# A helical minibinder against a Gemmata lipoprotein

A surface that mixes alanines and prolines with charged residues is awkward to bind. Alanine offers little to grip, proline has no backbone NH to donate a hydrogen bond, and charges are costly to bury without a partner. Here an 85-residue minibinder meets such a surface on a lipoprotein from Gemmata sp. JC673, of which the sequence may represent one domain.

Target sequence: MRLRIAFSLALAGALAVAGCGTKGDLAGGQVPVKGKVVGKEGKGVGPLAMRFYPTEPGRSNGTGESAADGTFSAKTSSTVDGLIPGKYKVTLAPLPKPGAAPVPIPAKYADESSSDLIVEVASGKDLTIELK

Starting binder: QLIEFVKSQLEAENAEEQAEVLKILKERAKSEELRAWFEYVLKFYEEKKGSSKESYEWMFKPMFKYLLEWFLEELLEEEEEEEEQ

Computed backbone of the complex, before any changes:
Amino acid sequence: MRLRIAFSLALAGALAVAGCGTKGDLAGGQVPVKGKVVGKEGKGVGPLAMRFYPTEPGRSNGTGESAADGTFSAKTSSTVDGLIPGKYKVTLAPLPKPGAAPVPIPAKYADESSSDLIVEVASGKDLTIELK
Amino acid sequence: QLIEFVKSQLEAENAEEQAEVLKILKERAKSEELRAWFEYVLKFYEEKKGSSKESYEWMFKPMFKYLLEWFLEELLEEEEEEEEQ
């Protein structure tokens, strides 16, 4: 049962990060980021690795992961949860997982120079990223 | 041995070294699904290594980590099977 071991290891890895930064809490003005990546028919898309690039200078890049159902959250770093409010360009890449074929992602979303996914991070605002 | 090698590579940060590790491990993956993912990620690395370094390394790094975790799981399952009979 390979999935049991992999899931346990992944959960343990997430727990191991709990001691760094203020318990995954916000720092420096970050707000919680959550949302969903959906395809053309509105169905969730994942699992995906996500990168958030600020469109304005002075903010750090962010990272995120979507689950298979498309739900995602984001961090500024391994120790700083959430993102500073503002607009971000998003890039996506499929994540390898047992039982999941590589998610077909249009190549333009895989590179900062070509991605046109723009989201606005704000307090209390859930995000929806629609793939075209 | 191989299990310890794979565990040590989970902390790797260099994309070129990570790609070489994937090439080595691909030949040892038993599942067709896992081999297909190794091929996909290696192709992704080769297509992107000339573009923005931060962009491709950021996306490639999570792919690499998930693949190694999956490969390690297969190795651990294989070890269990050998001990059972």

All structures and effects come from computational prediction, and real binding may differ. The starting design has no reliably predicted binding mode. Each trial mutates the binder and is compared with the running best.

## The start of helix 4 and its neighbors

Trial 1 makes M59I in helix 4, and predicted affinity is essentially unchanged. I59 lies against target A93 and A110, but M59 has no dependable placement for comparison. The starting design remains the running best.

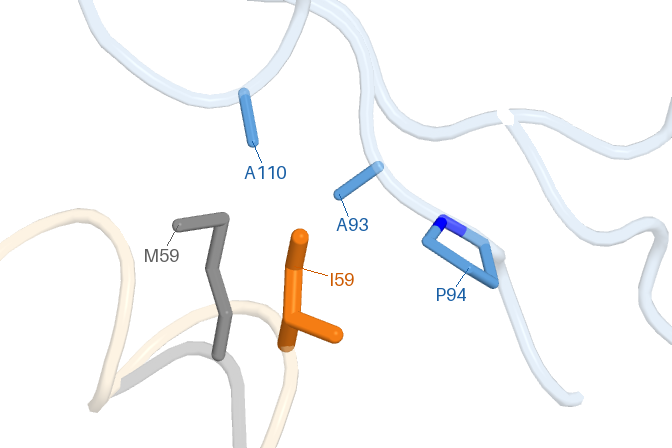
M59I near target A93, P94 and A110, with the old binder overlaid on the new pose (old side chain gray, new one orange, target residues blue). Here and below, any dashes link polar atoms that lie close in one sampled model; a bond that most other predictions lack is treated as absent in the text.

Trial 2 combines Y40H in helix 3, E54D in the following loop and M63K in helix 4, and is predicted to bind worse. Two hydrophobic side chains become more polar, but neither design docks convincingly, so contacts cannot explain the decline. The mutations are dropped.

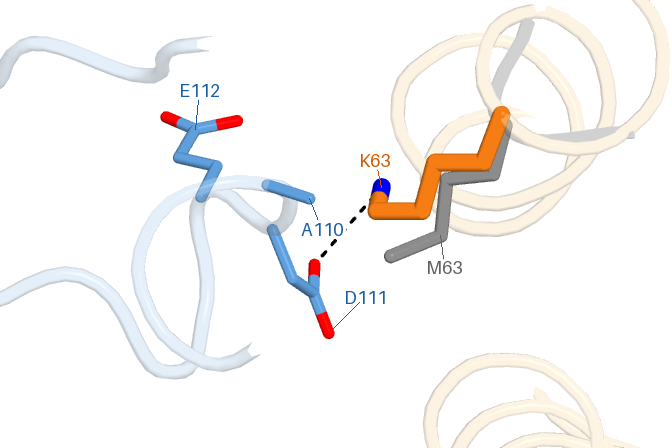
M63K near target A110, D111 and E112, with the old binder overlaid on the new pose.

Trial 3 pairs S51R in helix 3 with W58E in helix 4, which is expected to enhance affinity. A defined complex emerges, with binder R51 against target D111 and the backbone of E58 hydrogen-bonded to target R51. Each new charge sits near an opposite one, which may help orient the binder, although their contributions cannot be separated. Both are carried forward.

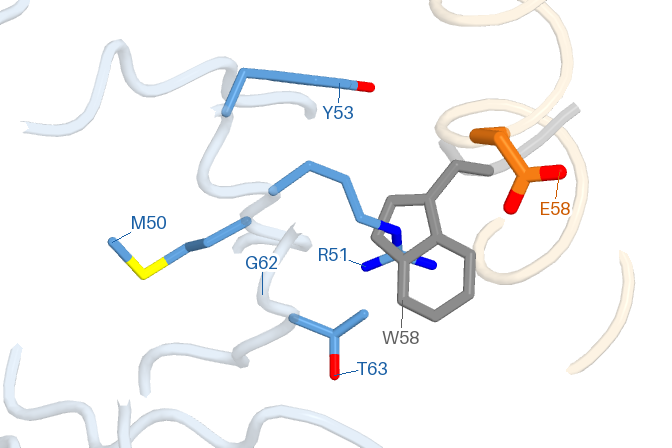
W58E beside target M50, R51 and Y53.

Trial 4 applies M59I to this new background, and the variant is predicted to bind much worse. M59 rests on the strands bearing target A49, R51, T91, L92 and A93, whereas the isoleucine variant loses its defined pose. A shorter, beta-branched side chain may fit poorly where flexible methionine can adapt. M59 stays.

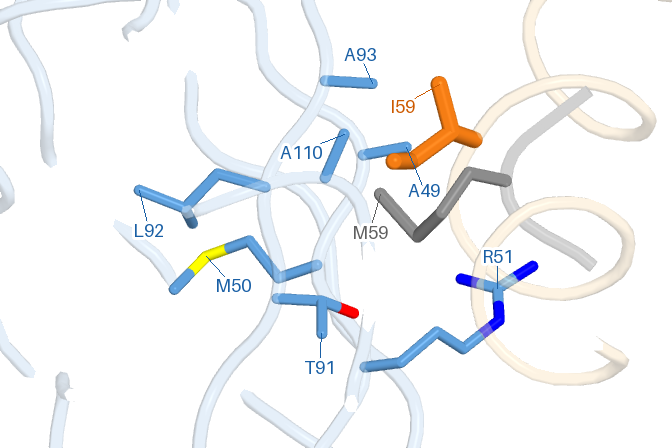
M59I near target A49, R51 and T91 to A93, with the variant overlaid on the earlier pose.

Trial 5 makes Y56W, M59I and P62M, all in helix 4, and is predicted to bind better. I59 now covers the same target residues as M59, and W56, like the tyrosine, only grazes target A110 and D111. M62 keeps the proline's contact with target A49 and adds target R51. Binder M63 also reaches target A93 as F44 leaves it, and K48 forms a salt bridge with target D111.

Since M59I alone fails on this background, Y56W, P62M or both must compensate. Replacing proline restores a backbone NH, which plausibly steadies the helix. All three mutations are kept.

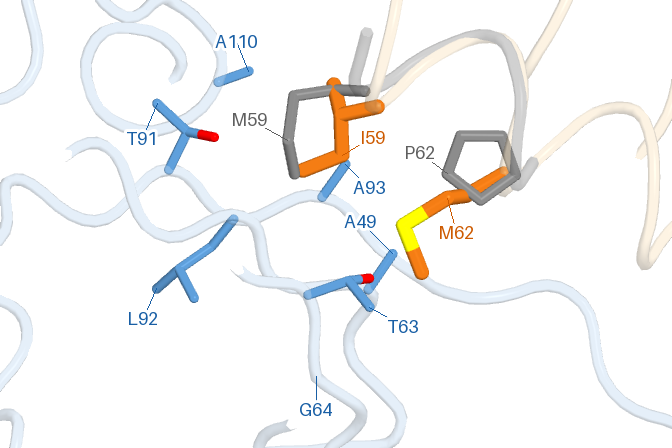
M59I and P62M near target A49 and T91 to A93, with the old binder overlaid on the new pose.

## The proline-rich loop and the adjoining strands

Trial 6 introduces A36I in helix 3 and is expected to enhance affinity. Alanine makes no lasting contact, while isoleucine reaches the ring of target P102, a natural partner for a hydrocarbon side chain. Elsewhere, binder S55 gains contact with target Y53 but loses a backbone hydrogen bond to E112. Binder E54 bonds to target S113, though it also approaches the like charge of D111.

The variant becomes the running best even though binder K48 and R51 lose their salt bridges to target D111, suggesting that those ion pairs are dispensable.

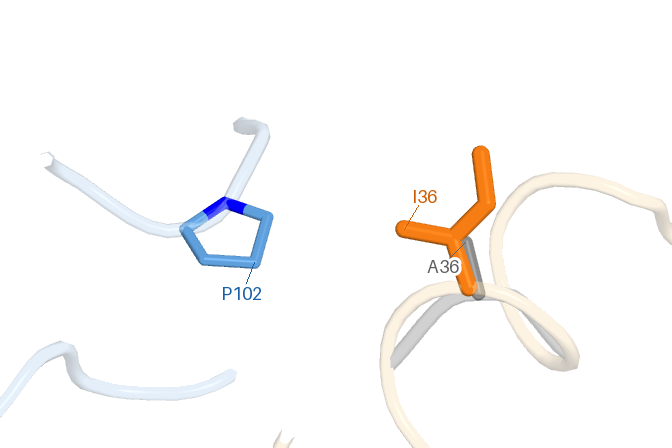
A36I beside target P102, with the old binder overlaid on the new pose.

Trial 7 changes helix 4 with E58S, Y66Q and L67T, and is expected to reduce affinity sharply. In the running best, E58 touches target R51, L67 lies on target P96, and Y66 spans target L95 to K97 while hydrogen-bonding to E65. The variant has no reliable pose. Smaller, polar replacements may cover the loop poorly, but no single mutation can be blamed, and none is kept.

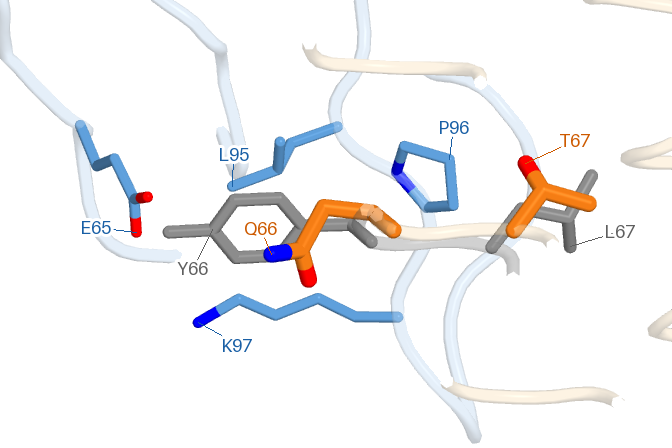
Y66Q and L67T with target E65, L95, P96 and K97.

With E33R and W37Q in helix 3 and M63G in helix 4, trial 8 is predicted to bind far worse. W37 normally spreads across target P94, L95, P96, A101 and P102 and bonds to the A100 backbone. Q37 manages only L95 and a backbone bond to P96, and G63 gives up methionine's hold on target A93 and P96. The binder docks differently, with position 33 leaving target P98 and G99 for a salt bridge to E65. That ion pair apparently cannot offset the lost nonpolar surface, and the set is discarded.

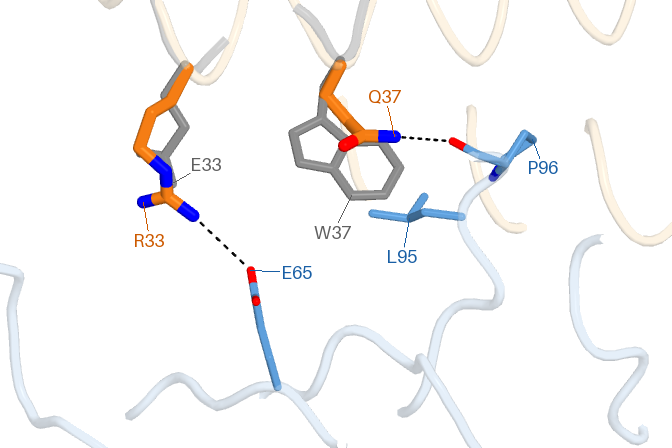
W37Q and E33R near target E65, L95 and P96, with the old binder overlaid on the new pose.

Trial 9 combines I36K, E54S, E58W and M62R, and is expected to reduce affinity greatly. W58 spreads over target M50, R51 and T63, and R62 pairs with target E65. However, position 36 loses target P102, position 54 loses D111 and S113, and both 59 and 62 lose A49. The new contacts seem a poor exchange, and the running best stands.

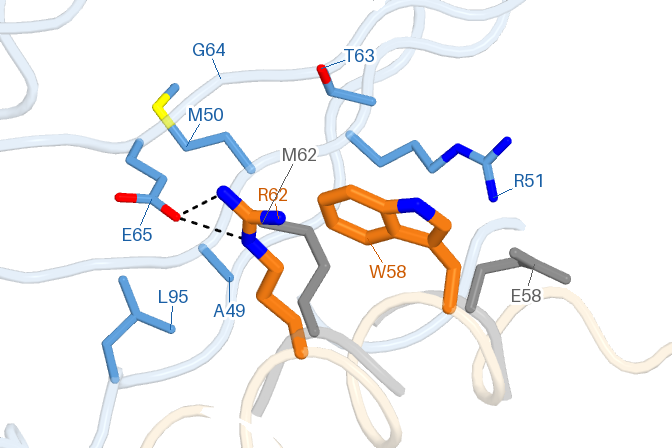
E58W and M62R with target A49 to R51 and T63 to E65.

Trial 10 places E58M, Y66R, E77P and E80Q in helix 4, and the design is predicted to bind much worse. M58 still touches target R51, while R66 forms a salt bridge with target E65 and keeps P96 but not L95 or K97. The pose shifts, restoring the salt bridges to target D111 while pulling binder I36 off P102 and F44 off A110. Positions 77 and 80 make no stable contact either way, though proline could disrupt the helix. These mutations are left behind.

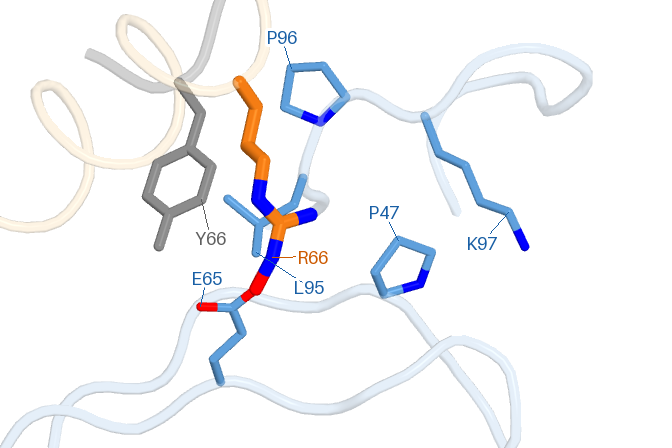
Y66R beside target E65, L95, P96 and K97.

In trial 11, M63H, L67Y and E73M in helix 4 are expected to reduce affinity severely. M63 and L67 both rest on target P96, M63 also meets target A93, and E73 touches target A6. No dependable pose survives, so the set is rejected. Rigid rings with polar atoms may fit around P96 less well than aliphatic chains do.

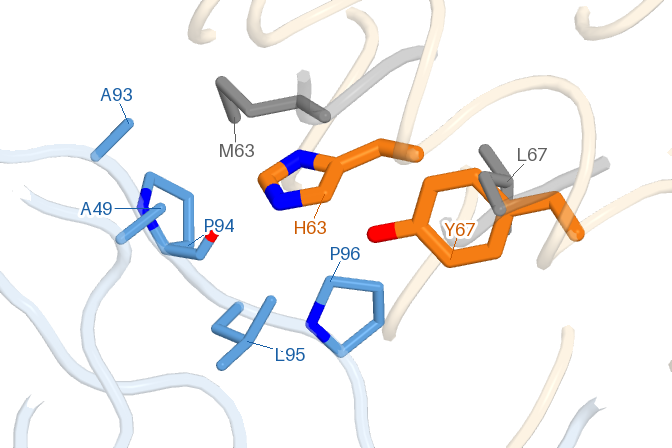
M63H and L67Y with target A49 and A93 to P96.

Trial 12 makes V41E in helix 3 with S55L, E58W and L67F in helix 4, and is predicted to bind far worse. The model can no longer place the binder with confidence. Leucine cannot replace the hydroxyl of S55, which sits by target Y53 and bonds to D111 and the E112 backbone. V41E brings a charge near target P96, L67F adds bulk there, and E58W removes the acid beside target R51. Any of these could be responsible, and none is retained.

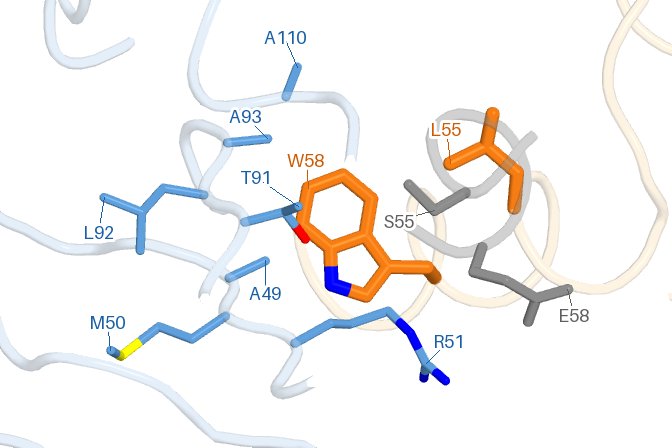
S55L and E58W near target A49 to R51 and T91 to A93, with the variant overlaid on the earlier pose.

Trial 13 tests Y40N and F44D in helix 3 with E73K in helix 4, and a large reduction in affinity is expected. Y40 covers target P94 and P102, and F44 covers target A110, but their small polar replacements make no lasting contact. The binder adopts another pose, with position 73 moving from target A6 to P98. The aromatic face of helix 3 probably helps seat the binder, and it stays as it was.

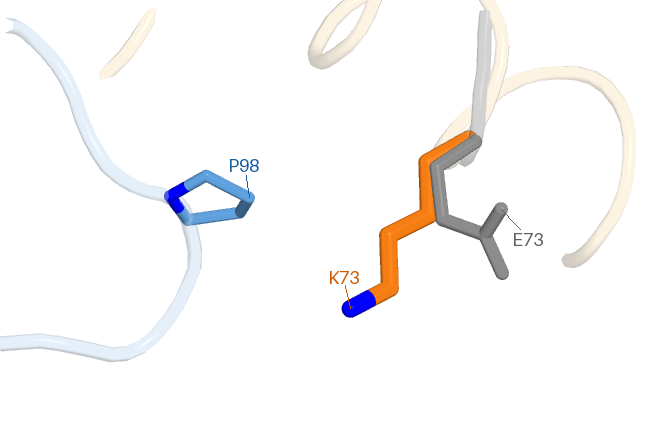
E73K beside target P98, with the old binder overlaid on the new pose.

## Loop contacts, the acidic edge and outlying positions

Trial 14 combines R28K in helix 2, K48Q in helix 3, K53G in the following loop and Y66A in helix 4, and is predicted to bind better. A66 gives up target E65 and K97 but still meets L95 and P96, so the tyrosine is not essential. K28, like the arginine, stays off the target. Q48 still skims target A107 and A110, and G53 now brushes target D111 and S113.

Binder E54 no longer crowds the charge of target D111, though it loses its bond to S113. Binder F44 regains target A93, binder R51 bonds to target S114, and the W56 backbone bonds to target D111. Glycine may let the loop settle against this acidic edge, but the credit cannot be divided. All four mutations are carried forward.

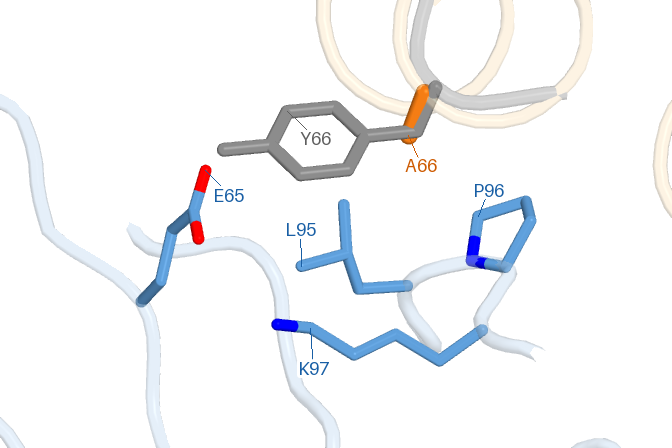
Y66A with target E65, L95, P96 and K97.

Trial 15 pairs W37N with E58L and is expected to reduce affinity markedly. N37 keeps only target P96 and P102 from the tryptophan's broad footprint and loses the bond to the A100 backbone. L58 still touches target R51, while binder R51 loses target S114 and I59 loses T91. As in trial 8, removing the indole is a likely cause, although the lost charge at 58 may contribute. The running best is unchanged.

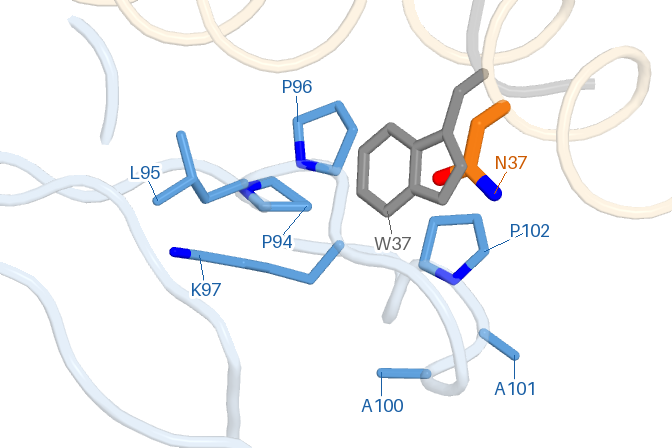
W37N against target P94 to K97 and A100 to P102.

Trial 16 makes E33Q in helix 3, which leaves expected affinity about the same. Glutamine keeps the contact with target P98 and the hydrogen bond to the G99 backbone, and adds one to the A100 backbone. The negative charge thus seems unnecessary, but removing it brings no clear gain, and E33 remains.

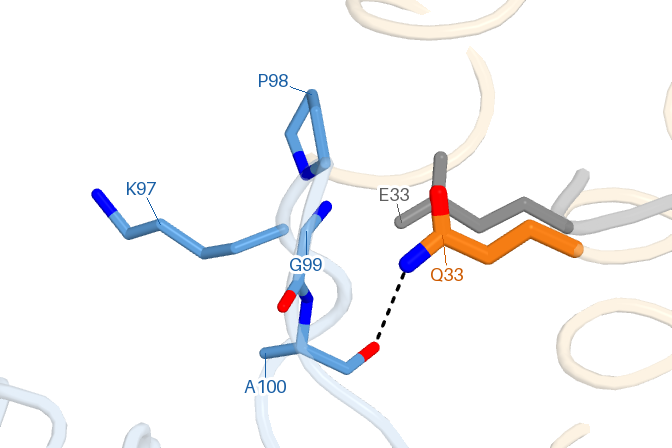
E33Q beside target K97, P98, G99 and A100.

Trial 17 introduces Q9M in helix 1 with the loop mutations A29V and S52G, and is predicted to bind better. None of these positions holds a stable target contact before or after. Nearby, binder E47 and R51 settle on target A107 and Q48 bonds to its backbone, while binder R51 loses target S114 and I59 loses T91. The effect is presumably indirect, perhaps through the fold or loop geometry. This variant becomes the running best.

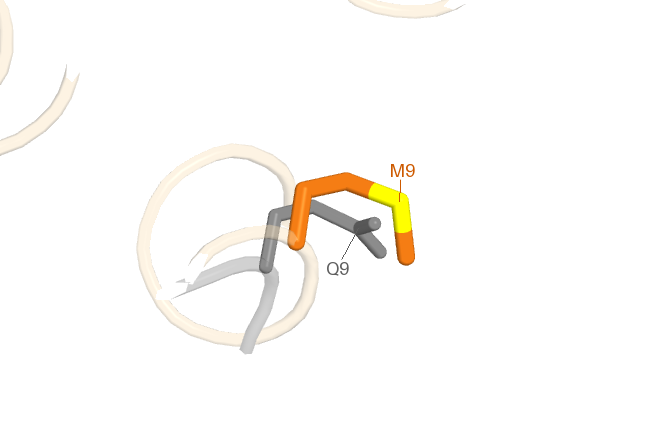
Q9M, with no target residue close enough to be drawn.

Trial 18 reverses a charge in helix 2 with E20K, and is predicted to bind about equally well. Neither side chain engages the target, consistent with a tolerant position away from the interface. The mutation is not adopted.

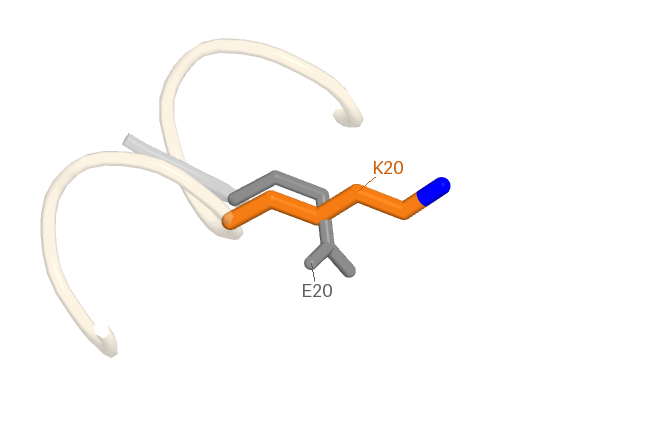
E20K, with no target residue near enough to appear.

Trial 19 combines E33Q, Y40W and F44M in helix 3 with A66F in helix 4, and is expected to reduce affinity steeply. The defined pose disappears, and the set is dropped. E33Q is neutral in trial 16, so suspicion falls on the others: Y40 on target P94 and P102, F44 on A93 and A110, and A66 on L95 and P96. All three replacements are hydrophobic, which suggests that shape matters too. Tyrosine is tolerated at 66 earlier, so bulk there is not an obvious explanation.

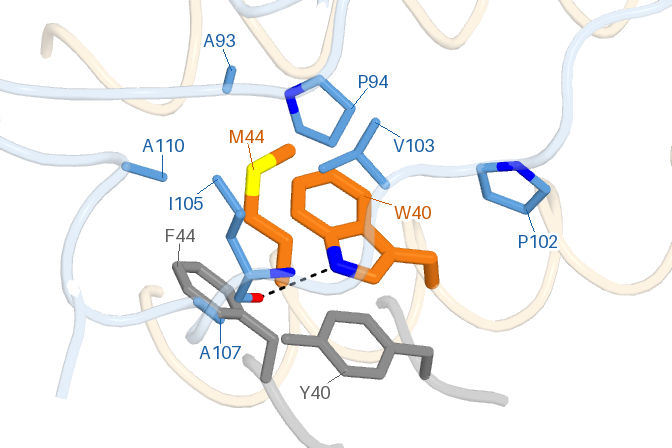
Y40W and F44M with target A93, P94, P102, A107 and A110.

## The complete interface

The best design overall comes from trial 17. It has a confidently modelled interface and is predicted to bind far better than the start, carrying Q9M, R28K, A29V, A36I, K48Q, S51R, S52G, K53G, Y56W, W58E, M59I, P62M and Y66A.

Final binder: QLIEFVKSMLEAENAEEQAEVLKILKEKVKSEELRIWFEYVLKFYEEQKGRGGESWEEIFKMMFKALLEWFLEELLEEEEEEEEQ

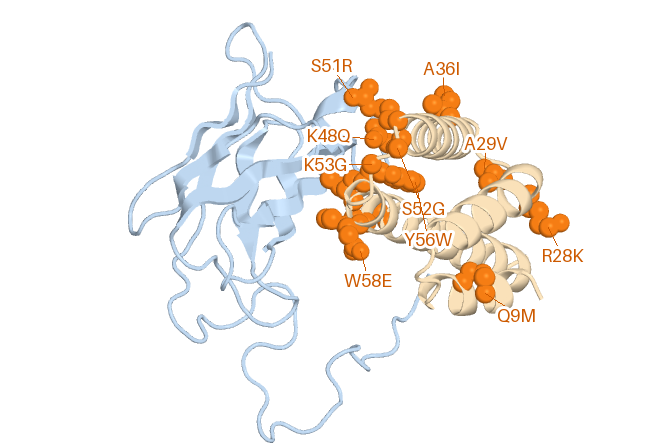
The final complex, with the target pale blue, the binder pale orange and side chains that differ from the start as orange spheres.

The predictions favor two helices that cover the target's prolines and alanines with closely fitted nonpolar side chains. On helix 3, binder W37 spans the target loop between P94 and P102, I36 meets P102, Y40 covers P94 and P102, and F44 covers A93 and A110. On helix 4, I59 and M62 lie on the strands around target A49 and R51, while M63, A66, L67 and W70 cover the stretch from A93 to P98. Alanine suffices at 66, and I59 is favored only alongside W56 and M62.

At the rim, the predictions favor hydrogen bonding, often to backbone atoms. Binder position 33 accepts glutamate or glutamine beside target G99, Q48 bonds to target A107, and binder residues 54 to 56 engage target D111 and E112, with a small serine at 55. Glutamate is the safest choice at 58, beside target R51, although its replacements are never tested alone.

The changes to avoid, judged mostly from combined mutations, are small or polar residues at binder positions 37, 40, 44 and 63, aromatic or polar replacements of L67, and new salt bridges to target E65 or D111 that come at the expense of nonpolar packing.